User: The target is an HTH domain-containing protein from Bacteroidota: MTTDIFDRIRRIDLLIRMKGTGTAAELAERLGISRAQVYEYINLMKGLGAPIKYCKYRQSYFYNEEGKFYTCFIHKDAAVLEIPQLHD

The starting nanobody, numbered sequentially along the chain, is: QVKLEESGGGSVQAGGSLRLSCAASGHTYGEKSMGWFRQVPGKEREGVARILVSDGMTWYADSVRDRFTISQDNAKNTVYLQMNSLKLEDTAIYYCTLVYYKDPLRGSTKEVWGQGTQVTVSS

The two are predicted to dock like this:
Amino acid sequence: MTTDIFDRIRRIDLLIRMKGTGTAAELAERLGISRAQVYEYINLMKGLGAPIKYCKYRQSYFYNEEGKFYTCFIHKDAAVLEIPQLHD
Amino acid sequence: QVKLEESGGGSVQAGGSLRLSCAASGHTYGEKSMGWFRQVPGKEREGVARILVSDGMTWYADSVRDRFTISQDNAKNTVYLQMNSLKLEDTAIYYCTLVYYKDPLRGSTKEVWGQGTQVTVSS
Repeated sequence: MTTDIFDRIRRIDLLIRMKGTGTAAELAERLGISRAQVYEYINLMKGLGAPIKYCKYRQSYFYNEEGKFYTCFIHKDAAVLEIPQLHD
Repeated sequence: QVKLEESGGGSVQAGGSLRLSCAASGHTYGEKSMGWFRQVPGKEREGVARILVSDGMTWYADSVRDRFTISQDNAKNTVYLQMNSLKLEDTAIYYCTLVYYKDPLRGSTKEVWGQGTQVTVSS
């Protein structure tokens, strides 16, 4: 029932990666949100560094470079991912 | 090795129907999407329909909406394109495509294309 912003970003990320979003209007319908909200999510994701573009021939957003969003808590002992360095 | 086996093409009169099939073989992890593009010689290829395998979310090109239906049989790793009310303009080579994870941890994917299936609609 409750949909949070992180679950929505994960869903959009998957659809973009799988090249199956449709147009912004279609994506809005599938997610149950407004078209304006879709643009807000896309812009937010771009602002976070995601290289999102739109392809007319596919009628889908896609990533221009490979990558993935993660929305998770990283435990200090996790060996799989490095913690971002603050001194950069 | 991930491969696609396509079938179901051929010739039909305008107003008729055809059903394309595309079976994926090989091991894939996690999410994938499958669908079709088509290409008329001398034109850009264009997306026709696509399905996200995990939840069945579909997309259709406007030119085929309400005439074509994409569906899946997950037990067989197969998707189908039911093409009804076919028109002369639907004549093309239809390519099944699959997008799947190459490296899910890095979000790396691969897109595999089938060999293509001729669909010919005549008057």

Expert: Every structure and binding outcome here comes from computational prediction, not measurement.

User: What does V99R do in the nanobody's CDR3?

Expert: It is predicted to diminish binding sharply. V99 rests against the target's M18, and the mutant has no reliable placement. A long, charged side chain probably suits that hydrophobic contact poorly.

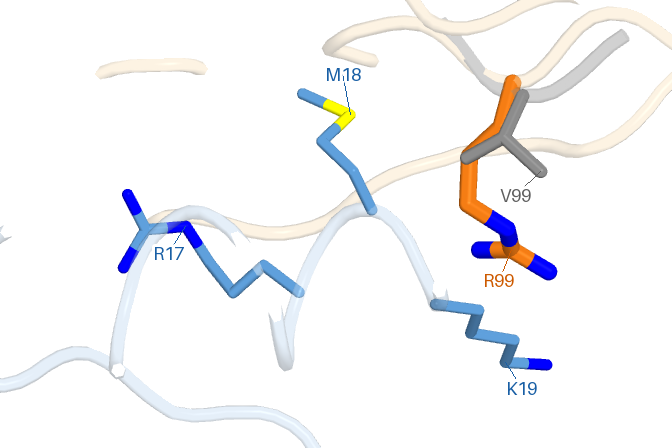
V99R beside target R17, M18 and K19, with the old side chain gray, the new one orange and target residues blue. Here and below, any dashes link polar atoms that lie close in one sampled model; the discussion ignores those that don't recur across predictions.

User: What about D55R+P104Q+L105P?

Expert: This mutant is predicted to diminish binding. In CDR2, D55 forms a salt bridge with target R11, which arginine could repel. The backbones of CDR3's P104 and L105 hydrogen-bond to target K68 and Y70, and moving the proline may reshape that loop. The new contacts are uncertain.

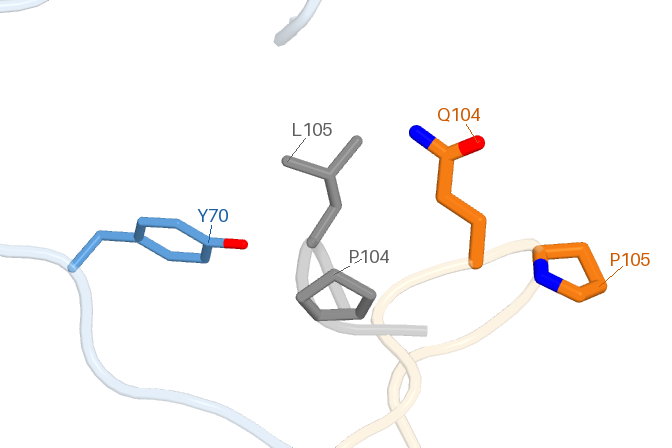
P104Q and L105P near target Y70, overlaid on the earlier pose.

User: And R50G+G107E+E111Q?

Expert: Predicted binding falls steeply, with no dependable pose. Removing CDR2's R50 takes a like charge away from target R58, but E111Q gives up CDR3's salt bridge to that same arginine. G107 only grazes the target and may have little room for glutamate. The three effects cannot be separated.

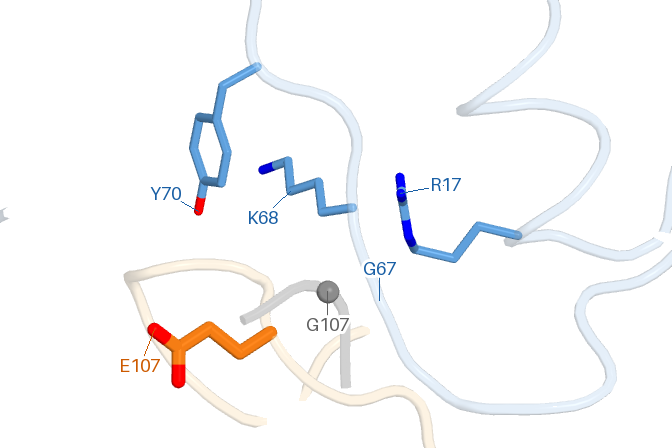
G107E near target R17, G67, K68 and Y70, overlaid on the earlier pose.

User: How does L52F+L105M+S108G fare?

Expert: It is expected to diminish binding. CDR2's L52 lies against target M18, where a ring may fit less well, and glycine lacks the hydroxyl S108 offers target E66. Whether M105 keeps the backbone bond to target Y70 is unclear, since the pose is unresolved.

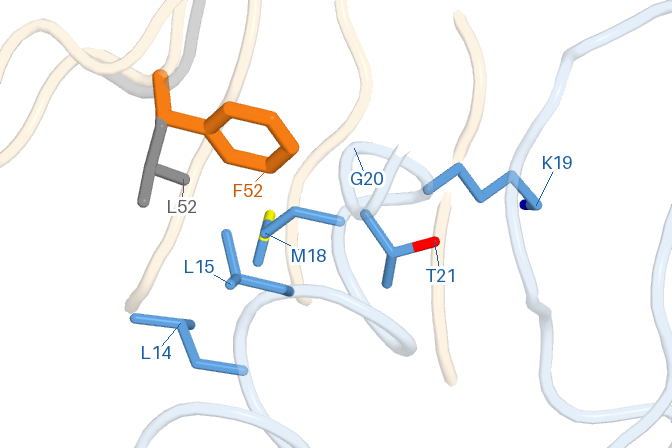
L52F near target L14, L15 and M18 to T21, overlaid on the earlier pose.

User: What happens with T109N in CDR3?

Expert: The change is predicted to diminish binding. T109 sits against target R17, and the mutant cannot be placed with confidence. Threonine's branched shape may support that contact better than asparagine does.

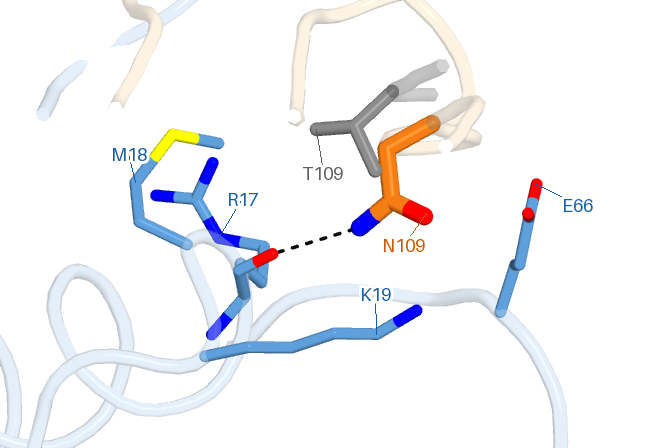
T109N with target R17, M18, K19 and E66.

User: And P104Y, in the same loop?

Expert: It is predicted to boost binding, so this mutant becomes the working design. Proline offers a backbone hydrogen bond to target K68. Tyrosine also bonds to K68, nestles against both K68 and L86, and hydrogen-bonds to the backbone of target Q85. A large ring with a polar tip seems well suited to bridging these segments.

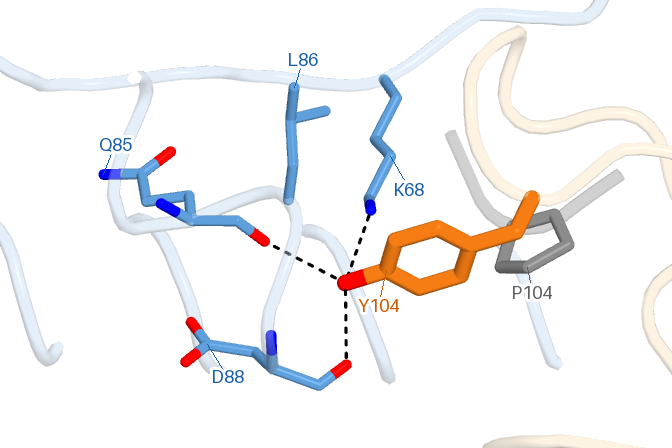
P104Y with target K68, Q85, L86 and D88.

User: What does S33Y+Y101T+L105M do to the working design?

Expert: Modelled binding drops heavily, leaving no trustworthy pose. CDR1's S33 hydrogen-bonds to the target's M18 backbone, where tyrosine may be too bulky. CDR3's Y101 bonds to target R17 and covers R17 and M18, a span threonine probably cannot match. L105, now also touching target L86, changes too, so the cause is uncertain.

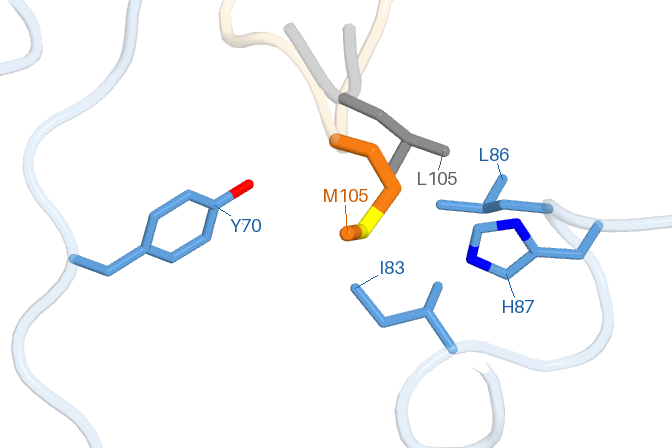
L105M with target Y70, I83, L86 and H87.

User: What about D55I+G107Y+T109N?

Expert: This is predicted to diminish binding greatly. Isoleucine cannot keep the salt bridge to target R11, tyrosine adds bulk where G107 skims target R17 and E66 to K68, and T109N is already unfavorable alone. No clear pose emerges to apportion the loss.

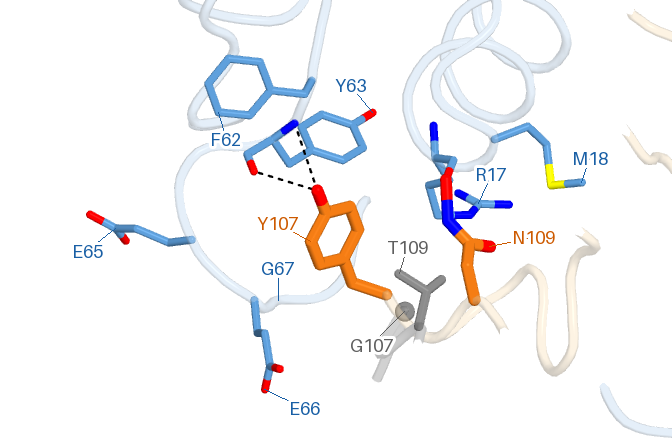
G107Y and T109N with target R17, M18, F62, Y63 and E65 to G67.

User: And S33N+V99I+K110E?

Expert: Together they are predicted to boost binding, and all three enter the working design. N33 keeps the bond to the target's M18 backbone, while the slightly larger I99 reaches target K19 as well as M18. CDR3's position 110 has no lasting contact before or after. The binder's R50 gains hydrogen bonds to the backbone of target R58 and Q59, though L52 leaves target L14 and W59 leaves target G22. A snugger fit is plausible, but no single change can take the credit.

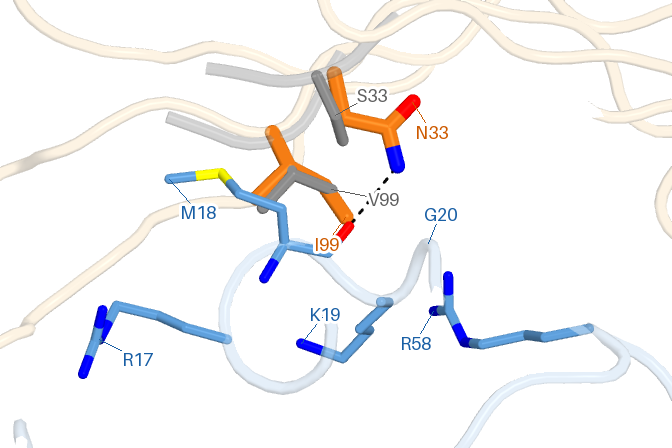
V99I and S33N with target R17 to G20 and R58.

User: How does E31R+N33D+L105F compare?

Expert: It is predicted to diminish binding severely. CDR1's E31 lies against target L14 and M18, and arginine reverses its charge. Aspartate lacks the amide hydrogen that N33 probably donates to the target's M18 backbone. With the pose in doubt, what F105 does beside target Y70 is unknown.

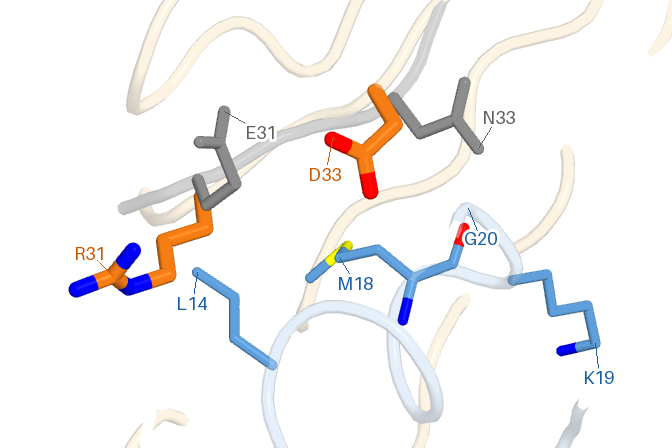
E31R and N33D near target L14 and M18 to G20, overlaid on the earlier pose.

User: What about E31D+Y101D+R106Y?

Expert: The mutant is expected to diminish binding. The shorter D31 keeps target L14 but loses M18. D101 gains a salt bridge to target R17 but gives up the ring's coverage of R17 and M18, while position 106 stays marginal. The binder's Y104 and T109 also lose hydrogen bonds to target K68 and E66. The new charge pair apparently cannot repay these losses.

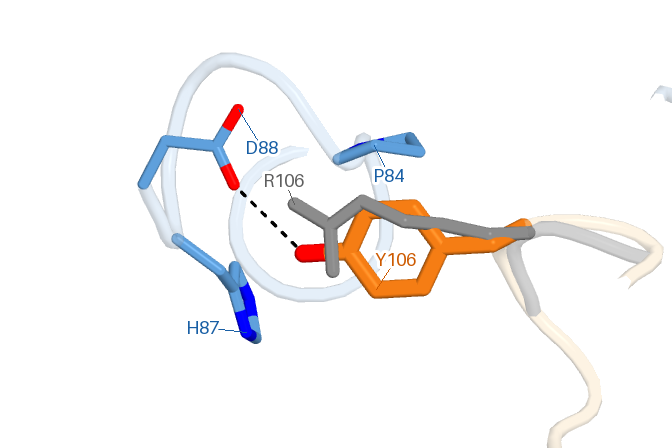
R106Y with target P84, H87 and D88.

User: And E31L alone?

Expert: A large fall in binding is predicted. Although hydrophobic, leucine touches only target L14 and loses M18. The binder's N33 gains a bond to the target's K19 backbone, but D55 loses its salt bridge to target R11, suggesting that the neighboring loop shifts.

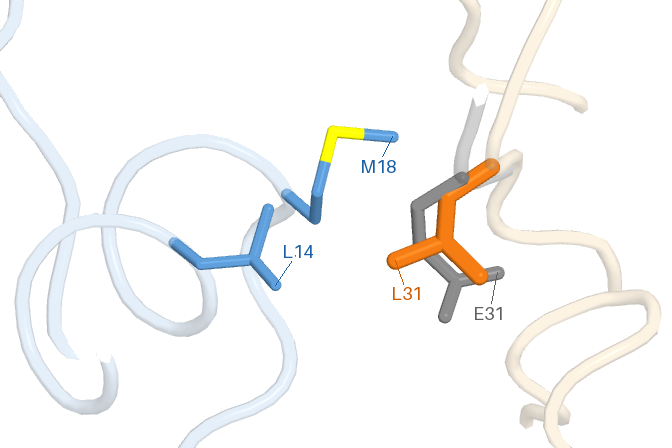
E31L with target L14 and M18.

User: What does E31H do?

Expert: It is predicted to diminish binding, though less than leucine. Histidine touches target L14 and D88, and the binder's Y104 also meets D88. Yet the M18 contact and the salt bridge to target R11 again disappear. Glutamate's reach and charge may together hold this region in place.

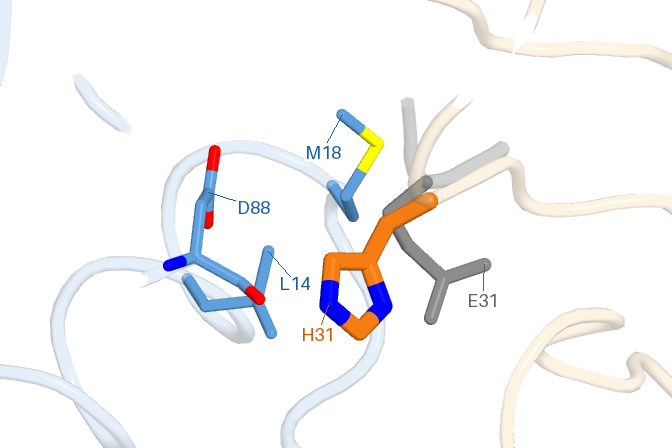
E31H with target L14, M18 and D88.

User: How about Y101M?

Expert: Predicted binding weakens. Methionine still lies against target R17 and M18 but loses the hydrogen bond to R17. The binder's Y104 and T109 lose their bonds to target K68 and E66, and E31 leaves target L14, despite gains at N33 and W59. Tyrosine's ring and hydroxyl probably help position CDR3.

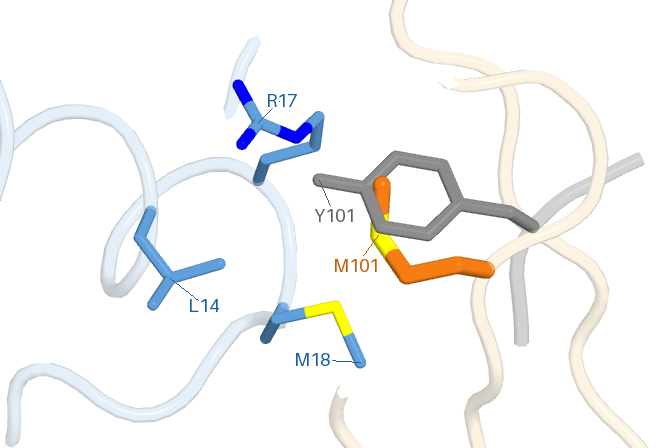
Y101M with target L14, R17 and M18.

User: And D55I+I99L+Y104Q?

Expert: This combination is predicted to diminish binding. I55 trades the salt bridge to target R11 for a glancing touch on L15. L99 still meets target M18 and K19, and Q104 holds target K68 only through its own backbone. The binder's R50 loses its bonds to the target's R58 and Q59 backbone and sits near R58's like charge. Any of these losses could contribute.

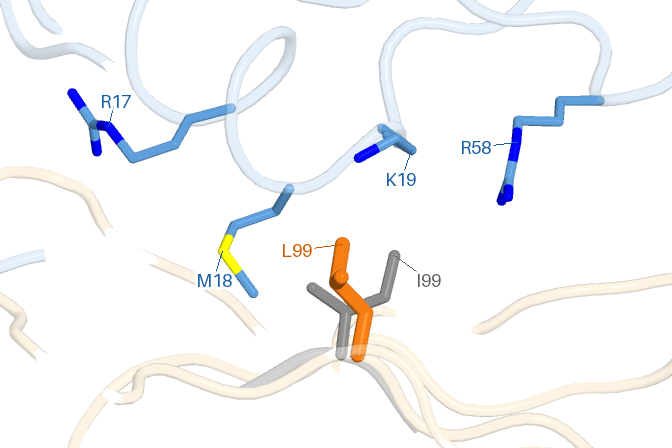
I99L with target R17, M18, K19 and R58.

User: What about Y29F+D55E+L105Y?

Expert: It is predicted to boost binding and becomes the working design. CDR1's position 29 has no persistent target contact either way. E55 preserves the salt bridge to target R11, while Y105 keeps the backbone bond to target Y70 and leans on L86. The ring may add useful packing, but no mutant isolates it.

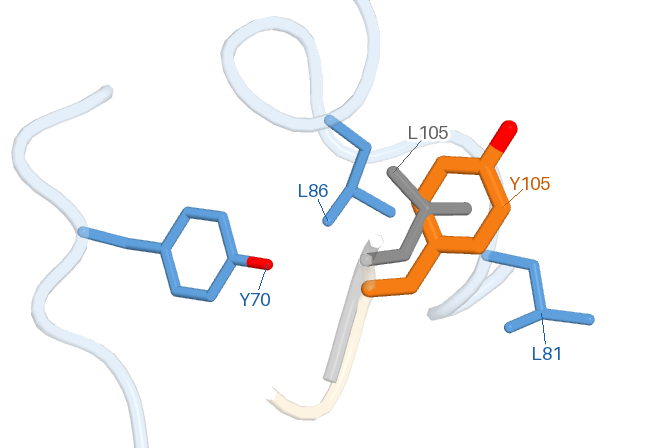
L105Y with target Y70, L81 and L86.

User: Which design comes out best?

Expert: The one carrying Y29F+S33N+D55E+V99I+P104Y+L105Y+K110E. Its predicted binding is far better than the start's, with a moderately confident interface: QVKLEESGGGSVQAGGSLRLSCAASGHTFGEKNMGWFRQVPGKEREGVARILVSEGMTWYADSVRDRFTISQDNAKNTVYLQMNSLKLEDTAIYYCTLIYYKDYYRGSTEEVWGQGTQVTVSS

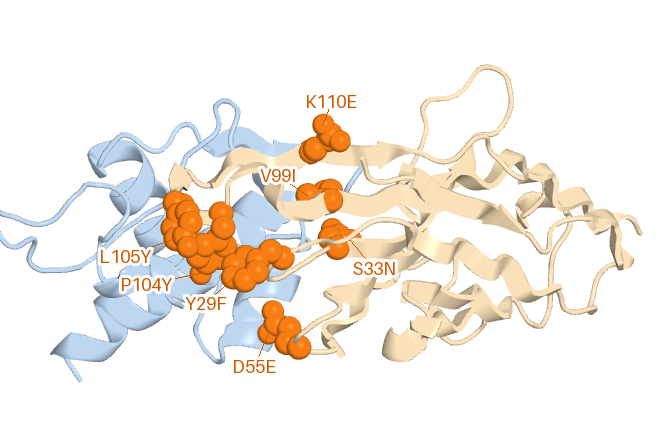
The final complex, with the target pale blue, the binder pale orange and changed side chains as orange spheres.

User: What does this target want from a binder?

Expert: The predictions favor surrounding target M18 with the binder's E31, a small hydrogen-bond donor at 33, a branched hydrophobic residue at 99 and Y101, which joins T109 against target R17. They favor tyrosine at 104, reaching target K68 and the tail, and accommodate another at 105, beside target Y70 and L86.

Acidic side chains at binder positions 55 and 111 pair with target R11 and R58, while R50 bonds to the target's backbone. The binder's F37, E44 and G47 meet target Y57 and R58, and W59 and R65 engage target E26, though no mutant tests these five.

The predictions disfavor arginine at 99, asparagine at 109, methionine at 101, and leucine or histidine at 31. Losing the acid at 55 and adding bulk at 33 or 107 also look risky, but that evidence comes only from combined changes.